# Side-chain replacements in an antibody Fv designed against a helix-turn-helix protein

Target, a helix-turn-helix domain-containing protein from the Terrabacteria group: MSTTMNPEKRRAELAHFLRNRRSRLAPTQVGLPEAGRRRTPGLRREEVATLANVSVTWYTWLEQGRDIKVSVPVLEGIGRCIIVP

Starting Fv: VH: QVQLQQSGAELVKPGASVKLSCKASGYIYSNSEMQWVKQRPGQGLEWIGEIGLGNGVINYNQKFKGKATLTVDTSSSTAYMQLSSLTSEDSAVYYCANRHDDIDYWGQGTTLTVSS VL: DVVMTQTPLSLPVSLGDQASISCRSSQSLLDDEGNQLLHWYLQKPGQSPKLLIYKASNRFSGVPDRFSGSGSGTDFTLKISRVEAEDLGVYFCSQSYNPPVTFGGGTKLEIK

A model of the two together, with the target as the first chain:
């Protein structure tokens, strides 16, 4: 049984995972309209935040690995938005 | 646009607790936060913490853990802050501020006076 | 915590003057999407703070164009091109980059 990972490292790994996942999704794959010109592939932070019913500020803190409280229901909501087979 | 109405001024004794309220009306985003900010005369603004209006997720400034307790009643769109074990250091104006997409709107403030 | 340092603490002006307020942060406020997570507020006498500028340079709705924000990283400036009486009060900068949210100590804009 491994010891618990360093909390800072765990937060950084989650942040990296979230950025990678949203960067590989088109808006239409998650039920958003394909609107306007997009300079980067994937979903913007504000789009994920809206879909997961969290603020863009809070979601940005999460993706930056900041020391904030993250509840399981919120993580599951984010997961449902960015995990597309 | 959201409009915020805070509860009235409070005069309380040291050692007591008080519960301040902030009612949101108008257009309210469920993916917004209600922030709480303290302002003492001659001292700047201190962020106490925030609570998600739709999901109830709370983030405290570590300085205020144990002092402040944030709650929300989603049915009335009212956020609450309870301050416990009051001392004269807690005498201040307390603001609520609703933040969505990097912009926020502030309530009118509630003056709390802790006096023996 | 991110420390926000404003200068000057008091800024006496004549109406019509240009005013410039500095805000420095103890760490960069630039996020990985290019946003500068620095905001400016005005608290007029007897009122609550009100948002003026968000993300360093974006004027909030209804804010006159004589207000402008600039800067990047750790150094930010708010400018008022021609001060009017309604601009008097205390200006605060704030960062939302790294919780807890923190504020500068304020700059009081007042008549000479």
């Amino acid at each position: 049984m491994s010891t618990t990972m360093n909390p800072e490292k765990r937060r950084a790994e989650l942040a990296h995972f979230l950025r990678n996942r949203r960067s590989r999704l088109a808006p239409t794959q998650v039920g958003l309209p394909e609107a306007g010109r997009r300079r980067t592939p994937g979903l913007r932070r504000e789009e994920v935040a809206t879909l997961a019913n969290v603020s863009v500020t809070w979601y940005t803190w999460l993706e930056q690995g900041r020391d904030i409280k993250v509840s399981v229901p919120v993580l599951e909501g984010i997961g449902r938005c960015i995990i597309v087979p | 646009q959201v409009q915020l109405q805070q509860s009235g001024a409070e005069l309380v004794k040291p050692g007591a607790s008080v519960k301040l309220s902030c009612k949101a009306s108008g257009y309210i985003y469920s993916n917004s936060e209600m922030q709480w900010v303290k302002q003492r005369p001659g001292q700047g603004l201190e962020w106490i913490g925030e609570i998600g209006l739709g999901n109830g997720v709370i983030n405290y400034n570590q300085k205020f853990k144990g002092k402040a307790t944030l709650t929300v009643d989603t049915s009335s769109s009212t956020a609450y802050m309870q301050l416990s074990s009051l001392t004269s250091e807690d005498s201040a104006v307390y603001y609520c501020a609703n933040r969505h997409d990097d912009i926020d709107y502030w309530g009118q403030g509630t003056t709390l006076t802790v006096s023996s | 915590d991110v420390v926000m340092t404003q200068t000057p603490l008091s800024l006496p002006v004549s109406l019509g003057d240009q005013a410039s307020i500095s805000c420095r942060s103890s760490q960069s406020l630039l996020d990985d999407e290019g946003n500068q997570l620095l905001h400016w507020y005005l608290q007029k006498p007897g009122q609550s703070p009100k948002l003026l500028i968000y993300k360093a340079s974006n004027r909030f709705s209804g804010v006159p164009d004589r207000f402008s924000g600039s800067g990047s990283g750790t150094d930010f400036t708010l400018k008022i091109s021609r001060v009017e009486a309604e601009d008097l009060g205390v200006y605060f900068c704030s960062q939302s980059y790294n919780p807890p949210v923190t504020f500068g100590g304020g700059t009081k804009l007042e008549i000479k």

Numbering is sequential along each chain. Antibody residues carry the prefix VH or VL, and unprefixed residues belong to the target. All structures and effects on binding are computed by a model rather than measured.

The site spans helices and loops of the target. In the starting complex, VH meets polar Asn53, Ser55 and Thr57 and nonpolar Val54, Ile68 and Val74. Acidic residues in CDR-L1 pair with Arg22 and Arg45, while CDR-L3 lies against Trp61 and Arg66. Each candidate is built on and compared with the best design so far, called the reference.

## VH Ser30His/Ile58Leu

Predicted affinity is essentially unchanged by VH Ser30His/Ile58Leu, and the starting Fv remains the reference. In CDR-H1, VH Ser30 hydrogen-bonds to Asn53, whereas histidine only grazes it, and the neighbouring backbone bond from VH Asn31 is also lost. In CDR-H2, VH position 58 has marginal contact with Lys69 as either isomer. The lost bonds may therefore contribute little here.

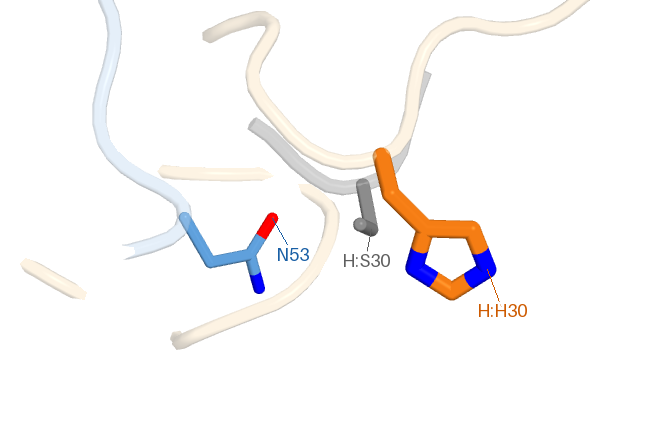
VH Ser30His beside Asn53, with the old side chain in gray, the new one in orange and the target in blue. Dashes in these pictures mark polar contacts in a single prediction; only those that persist from model to model count as bonds in the text.

## VH Asn31Trp/VL Pro99Arg

VH Asn31Trp/VL Pro99Arg is predicted to diminish binding and is not retained. In the reference, VH Asn31 rests against Asn53 and Val54, and VL Pro99 in CDR-L3 against Trp61 and Arg66. The candidate cannot be placed reliably, so its contacts are unknown. Crowding by the indole and repulsion between the new arginine and Arg66 are both plausible.

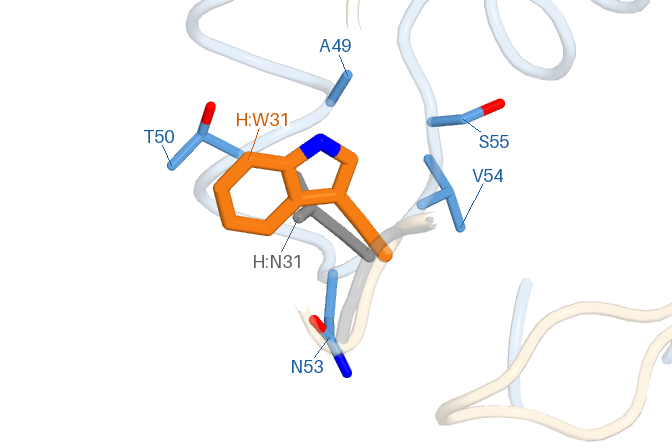
VH Asn31Trp, overlaid on the reference pose, with Ala49, Thr50, Asn53, Val54 and Ser55.

## VH Glu33Asp/VL Leu37Phe

VH Glu33Asp/VL Leu37Phe is expected to enhance affinity greatly, and this candidate becomes the reference. VH Asp33 in CDR-H1 keeps the hydrogen bond to Ser55 with a side chain one methylene shorter. In CDR-L1, VL Leu37 has no persistent contact, but phenylalanine reaches Thr60. VL Glu33 loses its packing against Arg45 while keeping the salt bridge. A better-fitting acid and added buried surface could each help, and this comparison does not separate them.

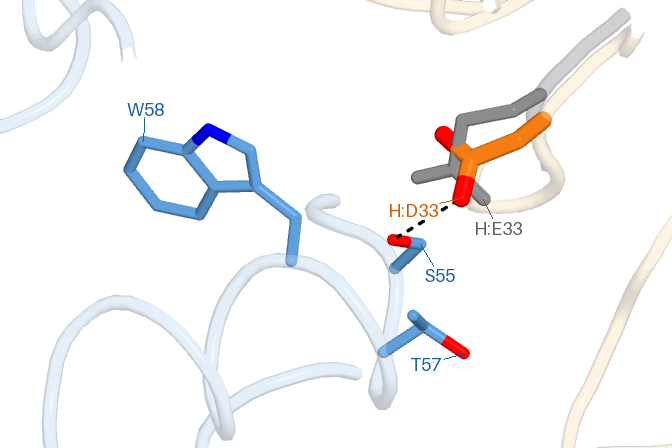
VH Glu33Asp with Ser55, Thr57 and Trp58.

## VL Asn98Gly

With VL Asn98Gly, predicted affinity is about the same, so the reference stands. The CDR-L3 asparagine lies against Arg66, whereas glycine only skims Trp61, Gln64 and Arg66. Adjacent VL Tyr97 loses packing against Gln64 and Arg66, and its backbone hydrogen bonding shifts from Arg66 to Trp61 and Gln64. VL Glu33 again packs against Arg45. These gains and losses appear to cancel.

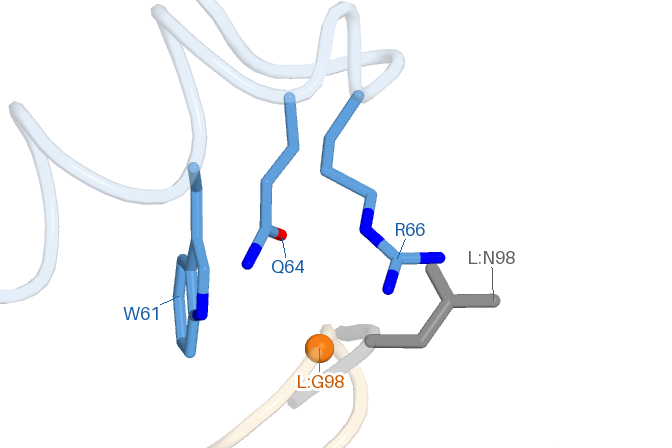
VL Asn98Gly with Trp61, Gln64 and Arg66.

## VL Asn98Asp

VL Asn98Asp is predicted to boost binding and is carried forward. Aspartate has nearly the shape of asparagine and preserves the packing against Arg66, while its carboxylate adds a salt bridge to the guanidinium group. No other contact changes, which makes the charge pairing the likely cause.

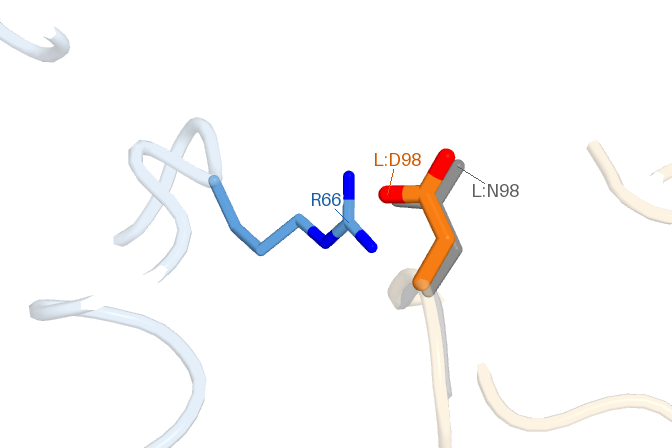
VL Asn98Asp beside Arg66.

## VH Asp33Glu/VL Tyr97Phe

Predicted affinity is much lower for VH Asp33Glu/VL Tyr97Phe, which is discarded. The glutamate still hydrogen-bonds to Ser55 and also presses against it, but VH Val57 loses contact with Trp58. VL Phe97 keeps the packing and backbone bond to Arg66 but lacks the hydroxyl needed for the side-chain hydrogen bond. Either replacement could contribute to the decline.

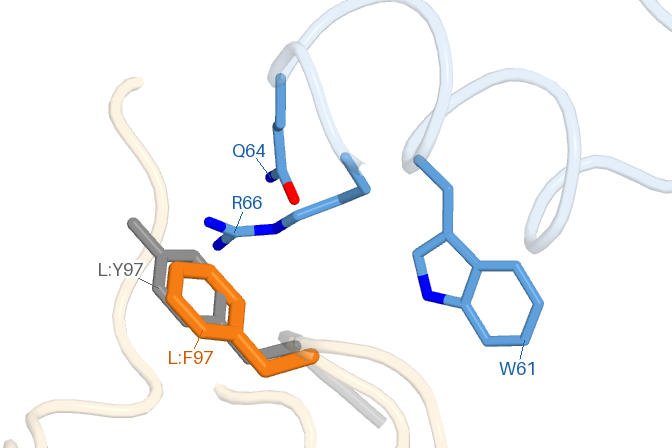
VL Tyr97Phe with Trp61, Gln64 and Arg66.

## VH Asp33Glu

On its own, VH Asp33Glu is expected to reduce affinity sharply, so aspartate stays. The Ser55 hydrogen bond persists, yet VH Val57 again disengages from Trp58. The longer acid may fit only by disturbing how CDR-H2 sits on the target. This replacement suffices for a large predicted loss, leaving the cost of VL Tyr97Phe unresolved. It also suggests that shortening the acid contributes substantially to the earlier gain.

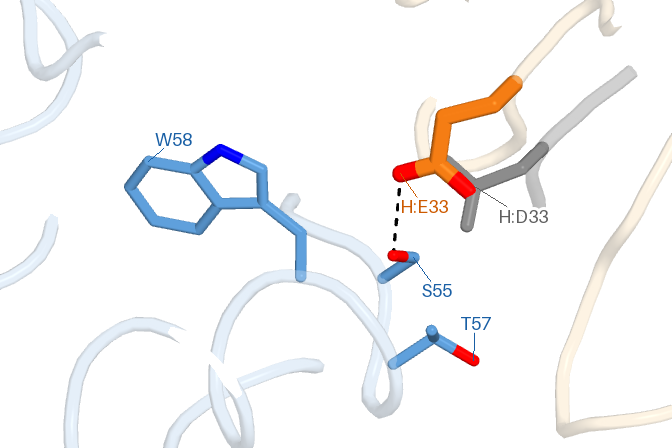
VH Asp33Glu with Ser55, Thr57 and Trp58.

## VH Asp33Glu/Ile58Glu

The pair VH Asp33Glu/Ile58Glu is predicted to diminish binding and is set aside. VH Glu58, like isoleucine, only brushes Lys69 and forms no salt bridge. VH Glu33 keeps the Ser55 bond, but the contact between VH Val57 and Trp58 disappears again, as does the bond from VH Asn55 to the Asn53 backbone. The contacts do not explain why the penalty is milder than for VH Asp33Glu alone.

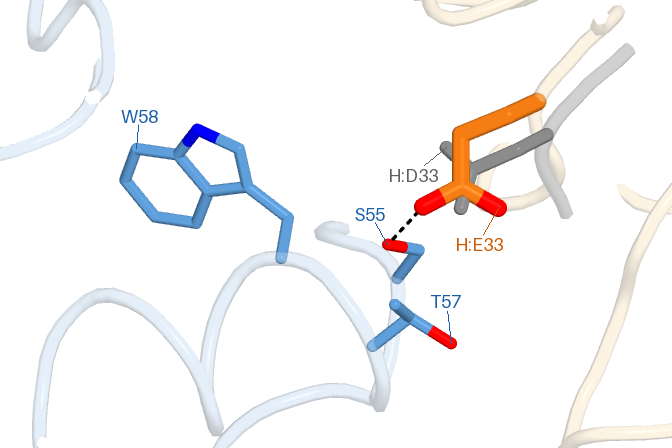
VH Asp33Glu in this candidate, shown with Ser55, Thr57 and Trp58.

## VH Ser30Thr/Gly56Thr

For VH Ser30Thr/Gly56Thr, predicted affinity is lower, and neither replacement is kept. VH Thr30 preserves the hydrogen bond to Asn53, and VH position 56 in CDR-H2 makes no lasting target contact as either glycine or threonine. The contacts offer no explanation, although a β-branched residue may be awkward in either loop in this sequence context.

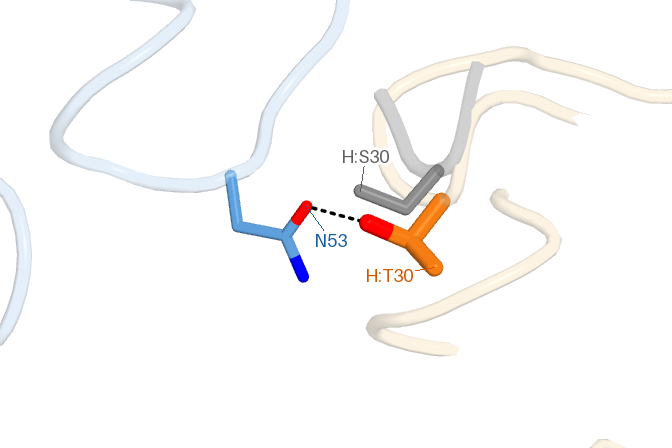
VH Ser30Thr beside Asn53.

## VH Asp33Phe/VL Glu33Tyr

VH Asp33Phe/VL Glu33Tyr is expected to reduce affinity markedly and is rejected. No dependable binding geometry emerges. In the reference, VH Asp33 bonds to Ser55 and VL Glu33 forms salt bridges with Arg22 and Arg45. Bulky, uncharged rings probably suit these partners poorly, although their separate effects are unknown.

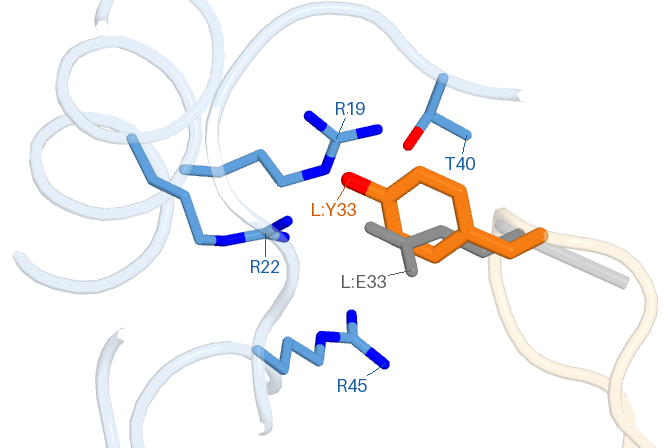
VL Glu33Tyr, overlaid on the reference pose, with Arg19, Arg22, Thr40 and Arg45.

## VL Ser96Tyr/Asp98Glu

Predicted affinity is lower with VL Ser96Tyr/Asp98Glu, leaving the reference in place. Both CDR-L3 positions keep their interactions: VL Tyr96 bonds to Trp61 through its backbone, and VL Glu98 packs and pairs with Arg66. VL Tyr97 gains a backbone bond to Trp61, and VL Glu33 no longer lies near the like-charged Glu63. However, VL Asp32 loses its salt bridge to Arg45, suggesting that the larger side chains shift CDR-L1 at a net cost.

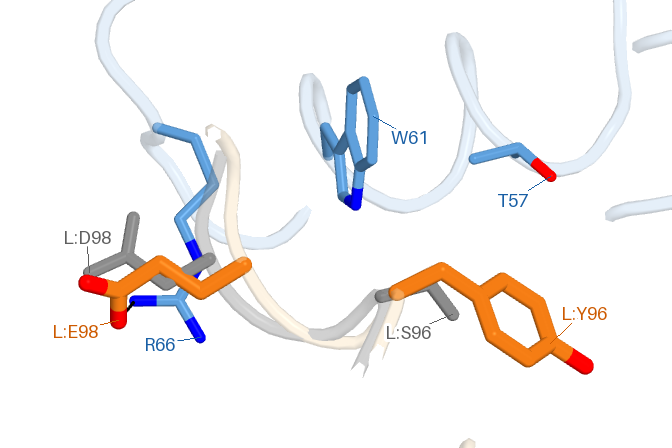
VL Ser96Tyr/Asp98Glu with Thr57, Trp61 and Arg66.

## VH Gly56Thr/Val57Pro

Together, VH Gly56Thr/Val57Pro are predicted to boost binding, and both enter the reference. Unlike glycine, VH Thr56 hydrogen-bonds to the Ser55 backbone and lies against Trp58. VH Pro57 keeps the valine's contact with Trp58 and extends it to Lys69 and Val74.

Nearby, VH Asn31 gains a backbone-to-backbone bond with Ser55. VH Asn55 moves its side-chain bond from the backbone of Asn53 to that of Ala52, while its own backbone pairs with that of Asn53. VH Asn59 loses contact with Ile68. Because VH Thr56 makes no lasting contact in the earlier candidate with valine beside it, proline plausibly shapes the loop so that the threonine can engage.

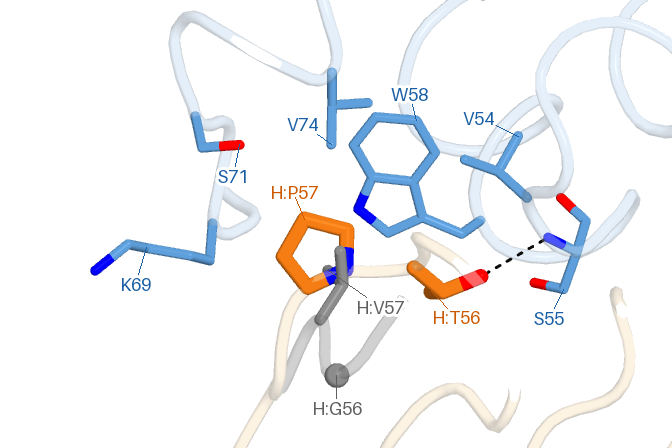
VH Gly56Thr/Val57Pro with Val54, Ser55, Trp58, Lys69, Ser71 and Val74.

## VH Asp33Arg/Gly54Ser

Predicted affinity is far lower for VH Asp33Arg/Gly54Ser, which is dropped. Its placement on the target is too uncertain to assign contacts. Arginine puts a long cation where a short acid accepts a hydrogen bond from Ser55, a likely mismatch. VH Gly54 in CDR-H2 scarcely meets Asn53, but serine could also restrict the loop's conformation.

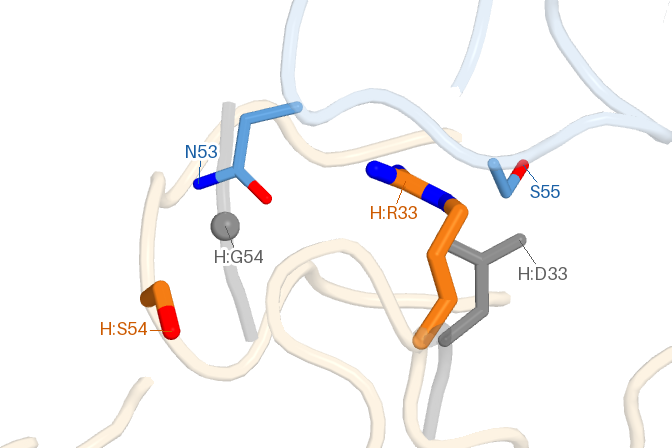
VH Asp33Arg/Gly54Ser, overlaid on the reference pose, with Asn53 and Ser55.

## VH Asp33Ser/VL Phe37Leu

VH Asp33Ser/VL Phe37Leu is expected to reduce affinity and is not adopted. Serine fails to keep the Ser55 hydrogen bond, and leucine gives up the Thr60 contact. Packing is also lost between VH Glu50 and Trp61, VH Arg99 and Thr57, and VH Asp101 and Val56. The fit along this target helix appears to loosen, though neither replacement can be singled out.

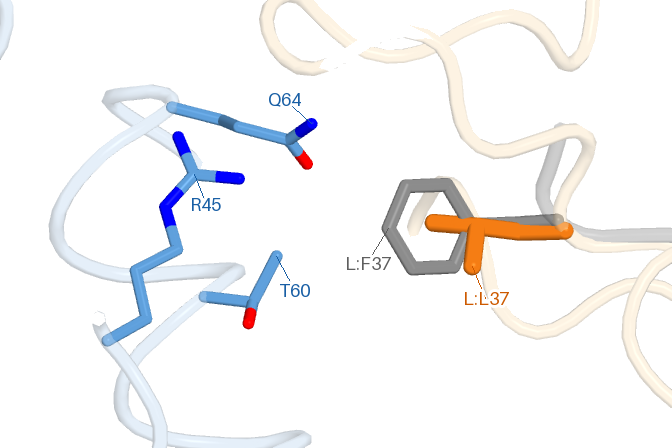
VL Phe37Leu with Arg45, Thr60 and Gln64.

## VH Asp33Gly/VL Asp98Tyr

The combination VH Asp33Gly/VL Asp98Tyr is predicted to diminish binding severely, so both aspartates remain. Glycine loses the Ser55 bond, and tyrosine rests against Arg66 without a salt bridge. VH Glu50 bonds to Ser55 instead but leaves Trp61, while VH Arg99 in CDR-H3 loses its hydrogen bond and packing with Thr57. The substitute bond apparently cannot offset these losses.

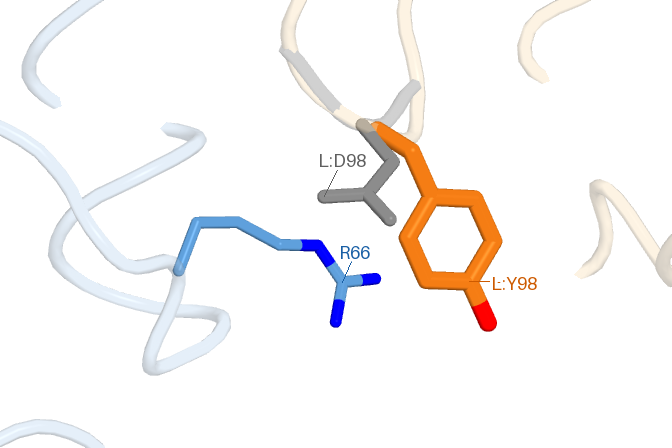
VL Asp98Tyr beside Arg66.

## VH Pro57Val/VL Asp32Asn

With VH Pro57Val/VL Asp32Asn, predicted affinity is lower, and the reference is kept. Valine contacts Trp58 but not Lys69 or Val74, and VH Asn55 reverts to its earlier hydrogen bonding. Neutral VL Asn32 cannot sustain the aspartate's salt bridges to Arg19 and Arg45. VH Asn59 gains packing against Ile68, and VL Tyr97 against Gln64, but the losses in one or both chains seem to dominate.

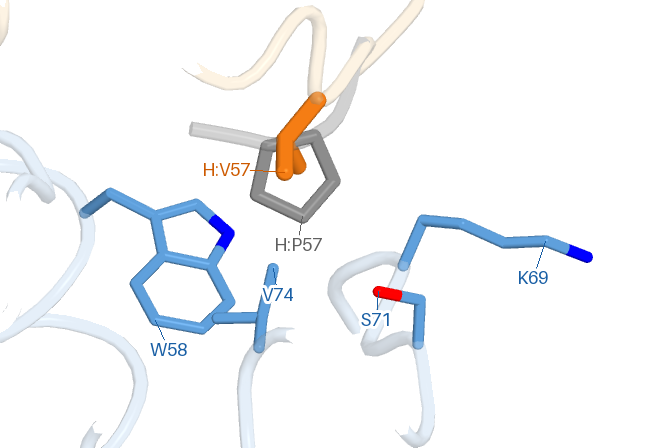
VH Pro57Val with Trp58, Lys69, Ser71 and Val74.

## VH Glu33Asp/Gly56Thr/Val57Pro with VL Leu37Phe/Asn98Asp

The best design overall carries VH Glu33Asp/Gly56Thr/Val57Pro and VL Leu37Phe/Asn98Asp. Its predicted affinity is much higher than that of the starting Fv, and its interface is modelled with moderate confidence.

Final Fv: VH: QVQLQQSGAELVKPGASVKLSCKASGYIYSNSDMQWVKQRPGQGLEWIGEIGLGNTPINYNQKFKGKATLTVDTSSSTAYMQLSSLTSEDSAVYYCANRHDDIDYWGQGTTLTVSS VL: DVVMTQTPLSLPVSLGDQASISCRSSQSLLDDEGNQFLHWYLQKPGQSPKLLIYKASNRFSGVPDRFSGSGSGTDFTLKISRVEAEDLGVYFCSQSYDPPVTFGGGTKLEIK

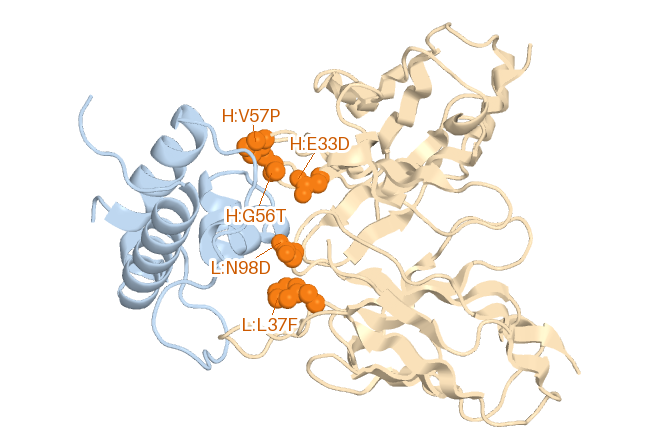
The final complex, with the target in pale blue, the Fv in pale orange and side chains that differ from the start as orange spheres.

The predictions favor short acids at two positions, each supported by a single replacement: VH Asp33 opposite Ser55 and VL Asp98 opposite Arg66. Paired replacements also support VH Thr56 with VH Pro57 against the surface around Trp58, VL Phe37 against Thr60, and an acidic CDR-L1 facing Arg19, Arg22 and Arg45. The favored design retains packing around Trp61 from VH Trp47, VH Glu50, VL Pro99 and VL Val101, along with hydrogen bonds to the Asn53–Ser55 loop.

The predictions argue most clearly against lengthening VH Asp33, and every candidate that replaces it fares worse, whether with a larger, smaller or basic residue. With less certainty, since the replacements come in pairs, they also disfavor neutralizing the CDR-L1 acids, adding bulk at VH position 31 or VL position 96, and placing a positive charge beside Arg66.